The starting design is a 92-residue helical minibinder that sets its fifth helix against a DUF3630 family protein from Chitinophagaceae, possibly one domain of it. All structures and binding outcomes here are computed predictions, and none comes from an experiment.

Starting binder: SSILRAFRNVAKSLGMSFEEAVEMLKRLMPGPNFDRALDKLLEAYRKVKAEKGEENLELPEGALSEEDLRYFEPSILHIIRQALKRYKERQQ

Target: MQTKNGYPEVVLAAPCESSFFYTTADWLRHEIGISFCNKEKQQNSIYWKFYFGTGIIVLKYDPSTGISLCPAQFANATIEEKAAFKMLTDTMEKANVLIS

Computed backbone of the complex, before any changes:
Amino acid sequence: MQTKNGYPEVVLAAPCESSFFYTTADWLRHEIGISFCNKEKQQNSIYWKFYFGTGIIVLKYDPSTGISLCPAQFANATIEEKAAFKMLTDTMEKANVLIS
Amino acid sequence: SSILRAFRNVAKSLGMSFEEAVEMLKRLMPGPNFDRALDKLLEAYRKVKAEKGEENLELPEGALSEEDLRYFEPSILHIIRQALKRYKERQQ
Repeated sequence: MQTKNGYPEVVLAAPCESSFFYTTADWLRHEIGISFCNKEKQQNSIYWKFYFGTGIIVLKYDPSTGISLCPAQFANATIEEKAAFKMLTDTMEKANVLIS
Repeated sequence: SSILRAFRNVAKSLGMSFEEAVEMLKRLMPGPNFDRALDKLLEAYRKVKAEKGEENLELPEGALSEEDLRYFEPSILHIIRQALKRYKERQQ
């Protein structure tokens, strides 16, 4: 899936408090089985990265935009990284995490 | 569909009362804005249930502010469900 920013992105939640980010991260760890390898906070934003297949994915939080997933390299993501991202989103759909 | 009915259905699907779900969410996902939204939702639930019964849960116009309503939009309600589900699984 491609966004207007030239990379795929899946929105998991509208703007909310940061406690929702940690709940989402915990769910991904337990339901999907991922492990976060890099955890950054920048002012009011949170960026937690994890490996999935051949790519690195970031779980993002911003109080003004909410919670989302995208390839960690954003627009610079390789074809392999975009494929890994699709594999993750397909896995999450099967686990009933994504609601449209 | 009514937010009151949606939240009640989430709680019921996990074997929880409306009140139990609200109380547990305050423990699992603390925050002053969410706590306020939960308090307002519970207040509305109790009022509507008393006046019209459990089968007629419709959120009255103006019962929650637009800011509070955001906490019960479908994407966020899904996160709420997952938090409660995870808690129930840990109880064994």

Along that helix, binder I76 and I79 meet target F20, H78 lies against target N96 and I99, Q82 hydrogen-bonds to target W27, and R86 forms a salt bridge with target D26. Binder M29, F34 and Y71 also gather around target F20, while N33 hydrogen-bonds to target E17.

Each round makes substitutions in the reference, the best binder so far, which is initially this design.

## Round 1

What happens when R86N puts a short, neutral amide in helix 5?

Result: Computed binding goes down. Arginine pairs with target D26 and rests on H30. Asparagine probably lacks the charge and reach for this, though the variant cannot be reliably placed.

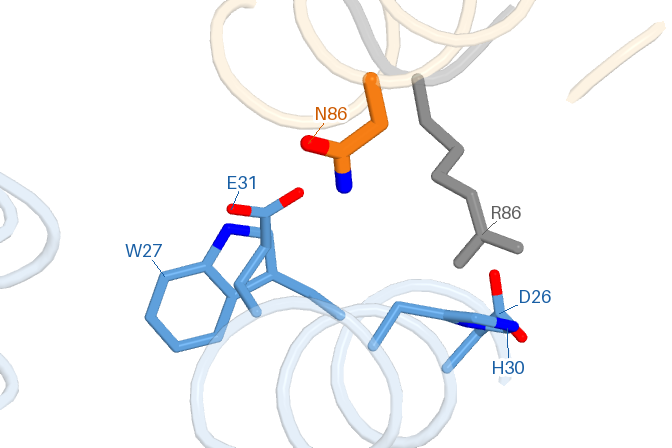
R86N beside target D26 and H30, with the old side chain gray, the new one orange and target residues blue. The close-ups each come from a single predicted structure, whose polar contacts are dashed; the description keeps to bonds found in a majority of the models.

## Round 2

How does Q82I, a polar-to-hydrophobic change in helix 5, fare?

Result: Predicted affinity is higher, and Q82I enters the reference. The hydrogen bond to target W27 disappears, but isoleucine still lies against that residue. The broad indole ring may prefer a nonpolar neighbour.

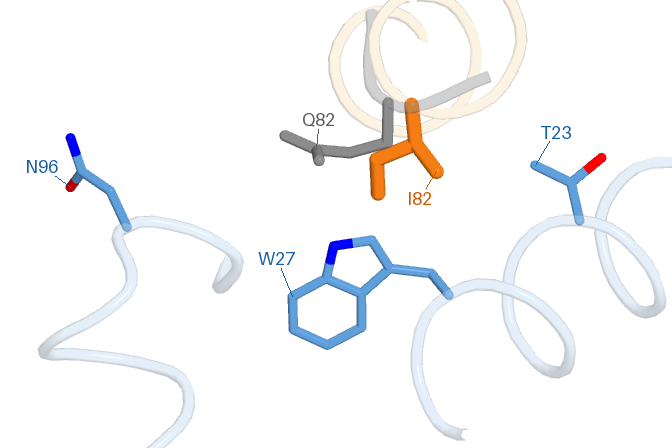
Q82I with target T23, W27 and N96.

## Round 3

What does I82E do by placing an acid at the same site?

Result: It is predicted to be deleterious. Glutamate restores a hydrogen bond to target W27, while binder M29 loses target S19. The bond probably fails to repay the cost of drawing a charge out of water.

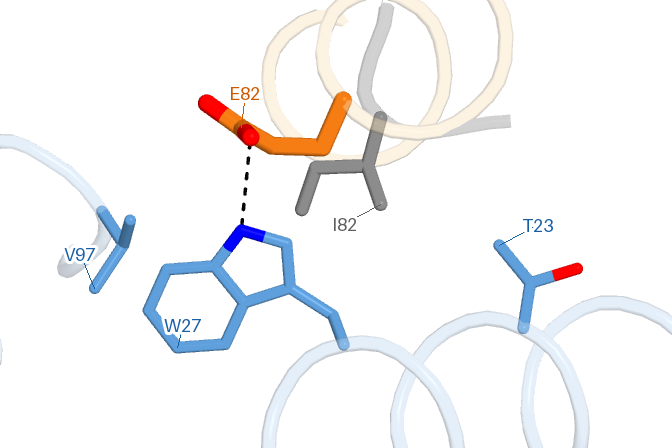
I82E with target T23, W27 and V97.

## Round 4

What follows from lengthening two helix 5 side chains with I79M and I82R?

Result: Computed binding falls sharply. Position 79 keeps target F20 but trades T23 for A13 and I67, and arginine reaches target V97 as well as W27. Compact isoleucines may fit better, but the two effects cannot be separated.

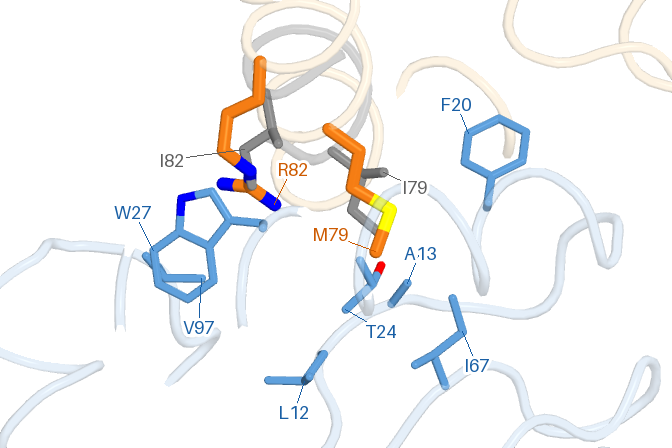
I79M and I82R among target A13, F20, W27, I67 and V97.

## Round 5

Does M29L, in a binder loop, make a difference?

Result: Computed binding goes up, so M29L is carried forward. Leucine touches target S19 and F20 as methionine does. Binder P30 gains target S19, and I76 gains target A13 and C16, suggesting that the less flexible leucine helps seat the binder.

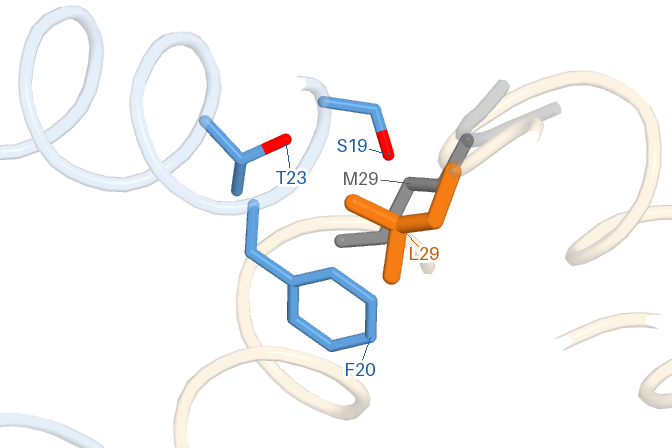
M29L beside target S19, F20 and T23.

## Round 6

How does helix 5 take I79P?

Result: Predicted affinity is much lower. Isoleucine covers target F20, T23 and L98, whereas the variant has no dependable bound arrangement. Proline lacks a backbone hydrogen-bond donor and probably distorts the helix while giving up that packing.

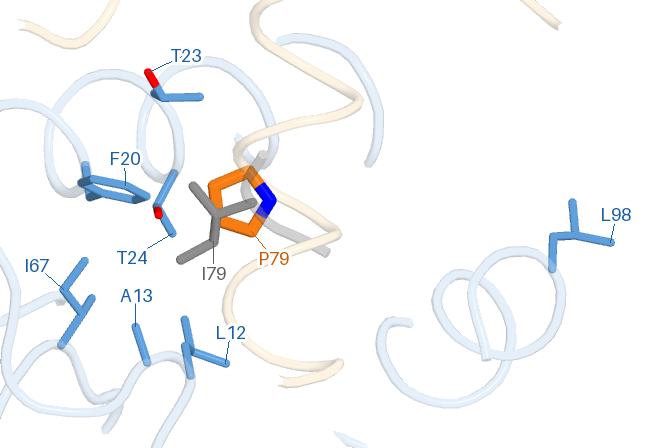
I79P among target F20, T23 and L98.

## Round 7

What do I76N and H78F do together in helix 5?

Result: The pair is predicted to be beneficial, and both join the reference. Position 76 keeps target A13, leaves C16 and F20, and hydrogen-bonds to the backbone of A14, a natural partner for an amide. Position 78 moves from target L98 to W27, N96 and V97. Binder I80 gains target F20, while N33 loses one hydrogen bond to target E17. Neither substitution can be credited alone.

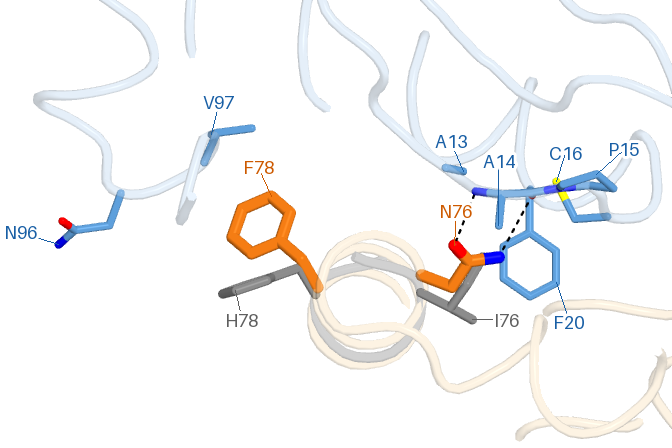
I76N and H78F with target A13, A14, N96 and V97.

## Round 8

What is the effect of L28H in helix 2?

Result: Computed binding drops. Leucine only grazes target T23, and histidine makes no lasting contact. Binder P30 loses its packing against target S19, so the adjoining binder loop may be disturbed.

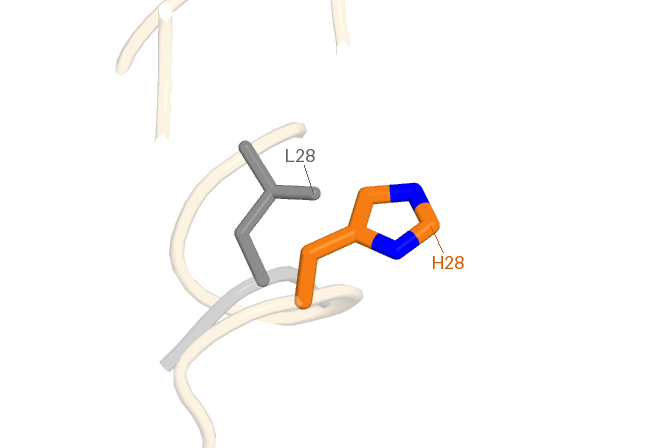
L28H, with no target residue near enough to draw.

## Round 9

How does Y71E in helix 4 combine with N76H?

Result: Predicted affinity is lower. Tyrosine lies against target C16 and F20, while glutamate merely brushes F20. Histidine keeps the bond to target A14 and adds C16 and F20. Lost aromatic packing may matter, as may repulsion from binder E89 now approaching target E31.

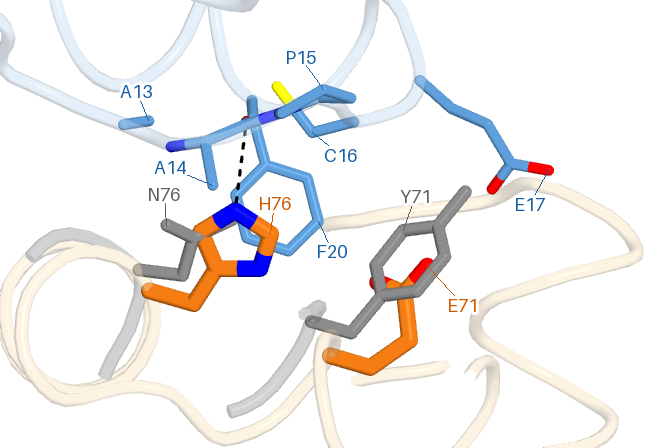
Y71E and N76H near target A14, C16 and F20.

## Round 10

What if F78E replaces a ring with a charge?

Result: It is predicted to be neutral, and the reference keeps F78. Glutamate contacts target L98 instead of W27, N96 and V97, while binder N33 regains a hydrogen bond to target E17. These shifts may offset each other, and the ring appears dispensable.

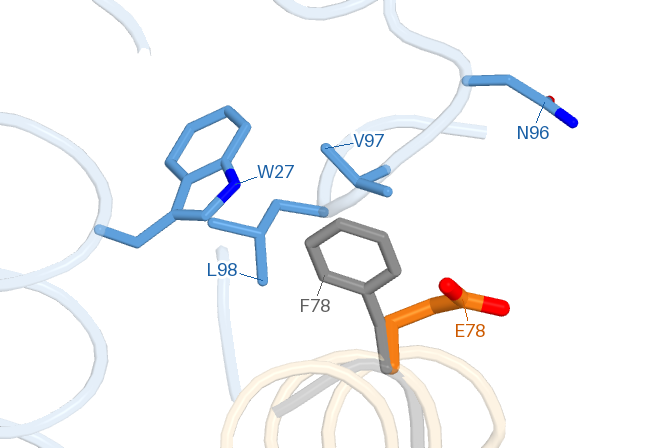
F78E with target W27, N96, V97 and L98.

## Round 11

What comes of pairing R70V in helix 4 with N76W?

Result: Computed binding goes down steeply. In the reference, R70 only skims target A14 and P15, whereas N76 bonds to the target backbone. Tryptophan may be too bulky there, but the variant's placement is too uncertain to tell.

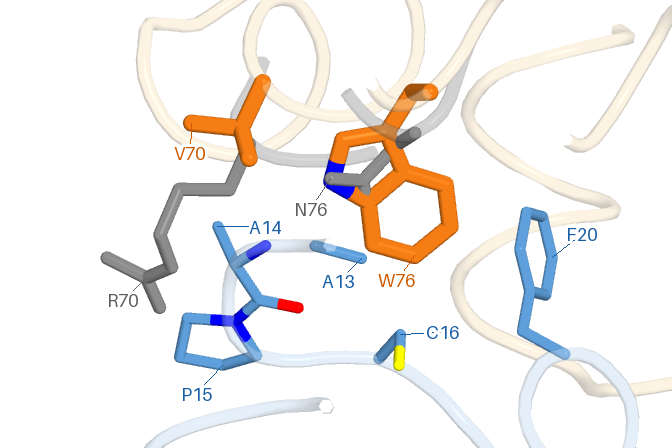
R70V and N76W near target A13, A14 and P15.

## Round 12

Do L28S and N33K, in helices 2 and 3, alter the prediction?

Result: Predicted affinity is about the same, and neither is kept. Serine, like leucine, hardly reaches target T23. Position 33 bonds to target E17 through its backbone, which lysine can supply equally well.

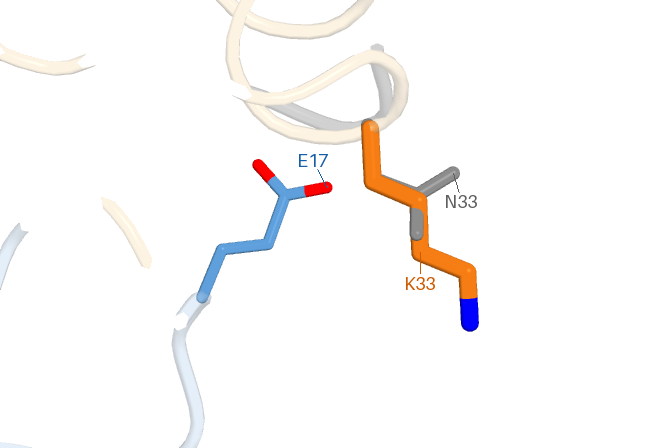
N33K beside target E17.

## Round 13

How does the binder respond to P30Y in the loop and I80N in helix 5?

Result: Together they are predicted to be strongly deleterious. Tyrosine retains the backbone bond to target S19 but shifts its packing to F20 and T23. Position 80 nearly lets go of target F20. Reduced loop rigidity or reduced hydrophobic cover could be responsible.

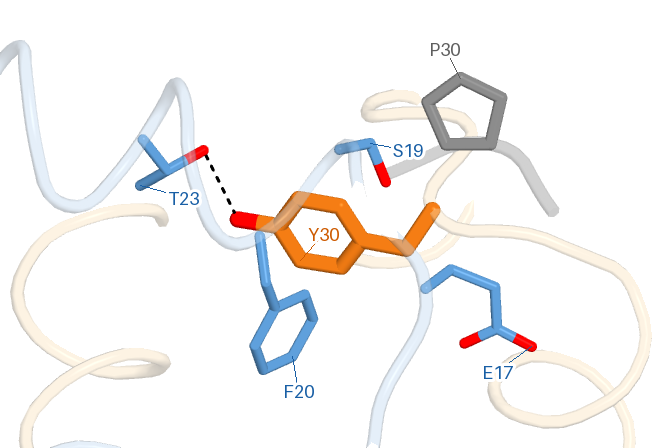
P30Y with target S19, F20 and T23.

## Round 14

What happens with N76R and I82V?

Result: Predicted affinity is far lower. The reference uses N76 against target A13 and A14, and I82 against target T23 and W27. No trustworthy complex emerges for the variant, so crowding by arginine and thinner packing by valine remain conjectures.

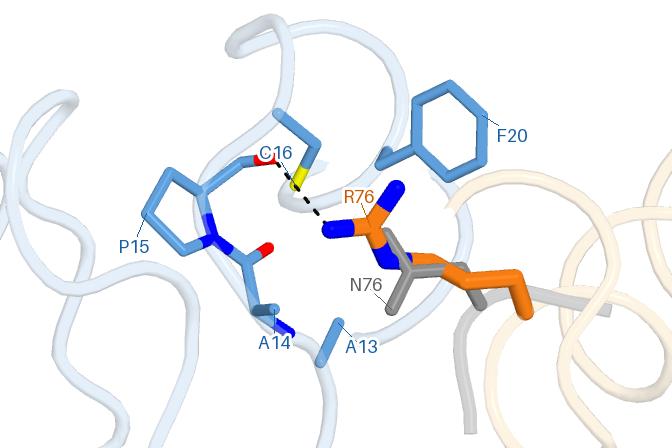
N76R beside target A13, A14 and P15.

## Round 15

What about N76H and I82M at those same positions?

Result: Computed binding declines. Histidine keeps the bond to target A14 and exchanges A13 for C16 and F20. Methionine holds target W27 but loses T23. Both variants containing H76 fare worse, although neither isolates it.

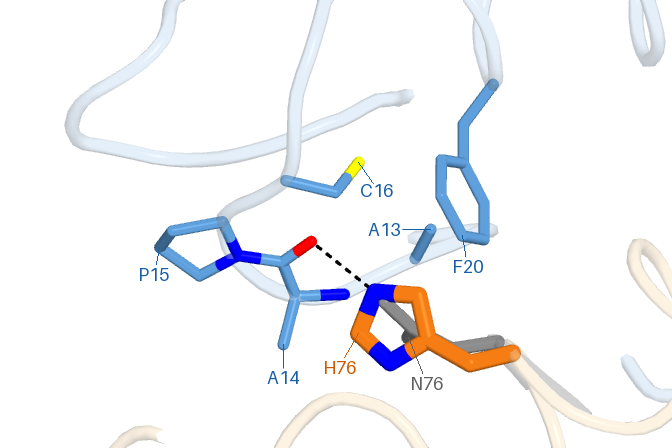
N76H with target A14, C16 and F20.

## Round 16

What do R70W and S75V do at the rim of the interface?

Result: Computed binding is essentially unchanged, so the reference stands. Tryptophan settles on target P15 and valine on target L12 and A13, where the original residues make only glancing contact. Extra hydrophobic contact here seems to add little.

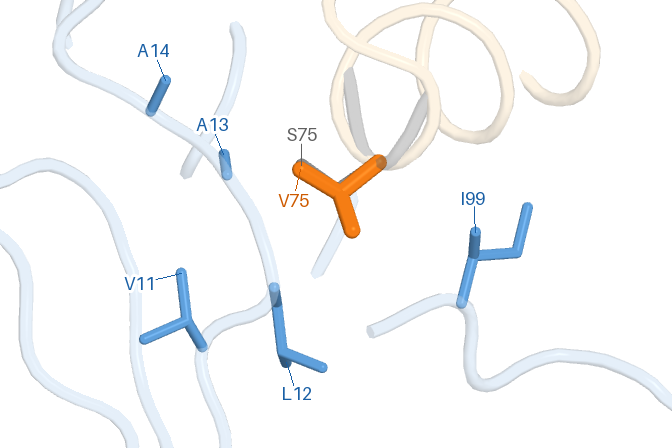
S75V near target L12, A13 and A14.

## Round 17

How do two tyrosines, P32Y in helix 3 and R86Y, fare?

Result: The pair is predicted to be neutral and is not adopted. Position 32 stays at the fringe of target E17. Y86 gives up the salt bridge but lies along target D26, W27 and H30 and hydrogen-bonds to E31. This may compensate in a way the shorter asparagine cannot.

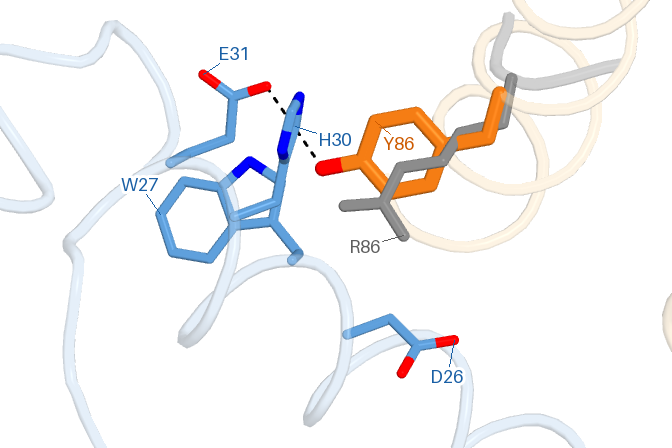
R86Y with target D26, W27, H30 and E31.

## Round 18

What does G31R do by adding a side chain to the binder loop?

Result: Predicted affinity falls a long way. Glycine scarcely meets target E17, and the variant cannot be positioned with confidence, so contacts do not explain the loss. The loop may need a backbone shape that glycine adopts more readily.

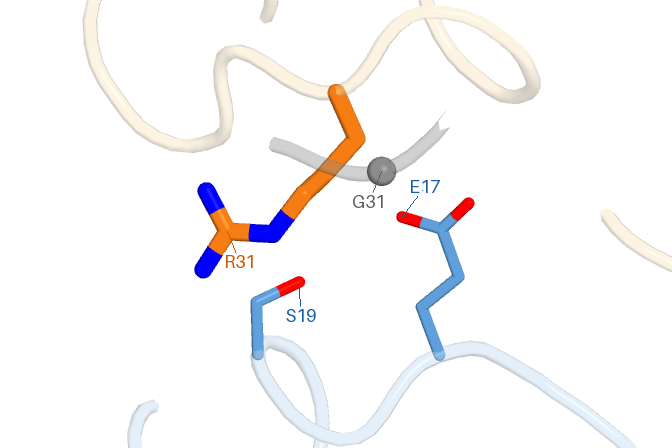
G31R near target E17 and S19.

## Which design comes out best?

The reference established in round 7 is the best overall. It carries M29L, I76N, H78F and Q82I, its modelled interface is confident, and its predicted binding is far better than that of the starting design.

Final binder: SSILRAFRNVAKSLGMSFEEAVEMLKRLLPGPNFDRALDKLLEAYRKVKAEKGEENLELPEGALSEEDLRYFEPSNLFIIRIALKRYKERQQ

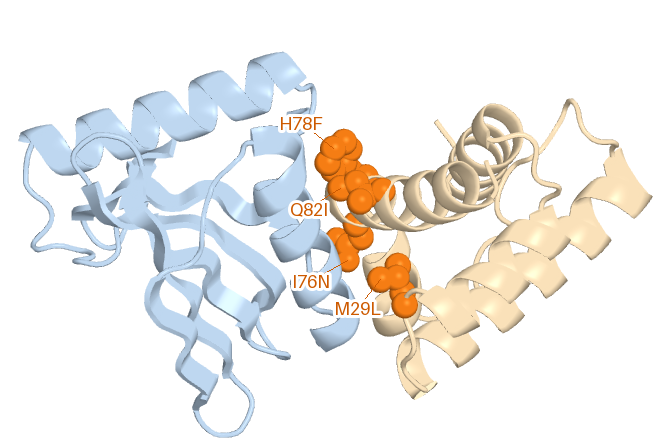
The whole final complex, with the target pale blue, the binder pale orange and side chains that differ from the start as orange spheres.

## What does this target want from a binder?

The predictions favor hydrophobic cover over target F20, T23 and W27. Binder L29, F34, Y71, I79 and I80 surround target F20, with leucine preferred to methionine at 29. At binder position 82, isoleucine against target W27 outperforms glutamine and glutamate, even though both offer a hydrogen bond.

Around this patch, hydrogen bonds involving backbone atoms appear to align the binder. Its N76 meets the backbone of target A14, its P30 backbone meets target S19, and its N33 and F34 backbones meet target E17. A small amide looks suitable at 76, though that position only ever changes alongside another. Position 86 seems to need reach toward target D26 and H30, from arginine or perhaps tyrosine, while position 78 accepts either phenylalanine or glutamate.

The predictions disfavor proline at binder position 79, arginine in place of G31, histidine at 28 and asparagine at 86. Paired substitutions also suggest avoiding larger residues at 76 and polar replacements for Y71 or I80.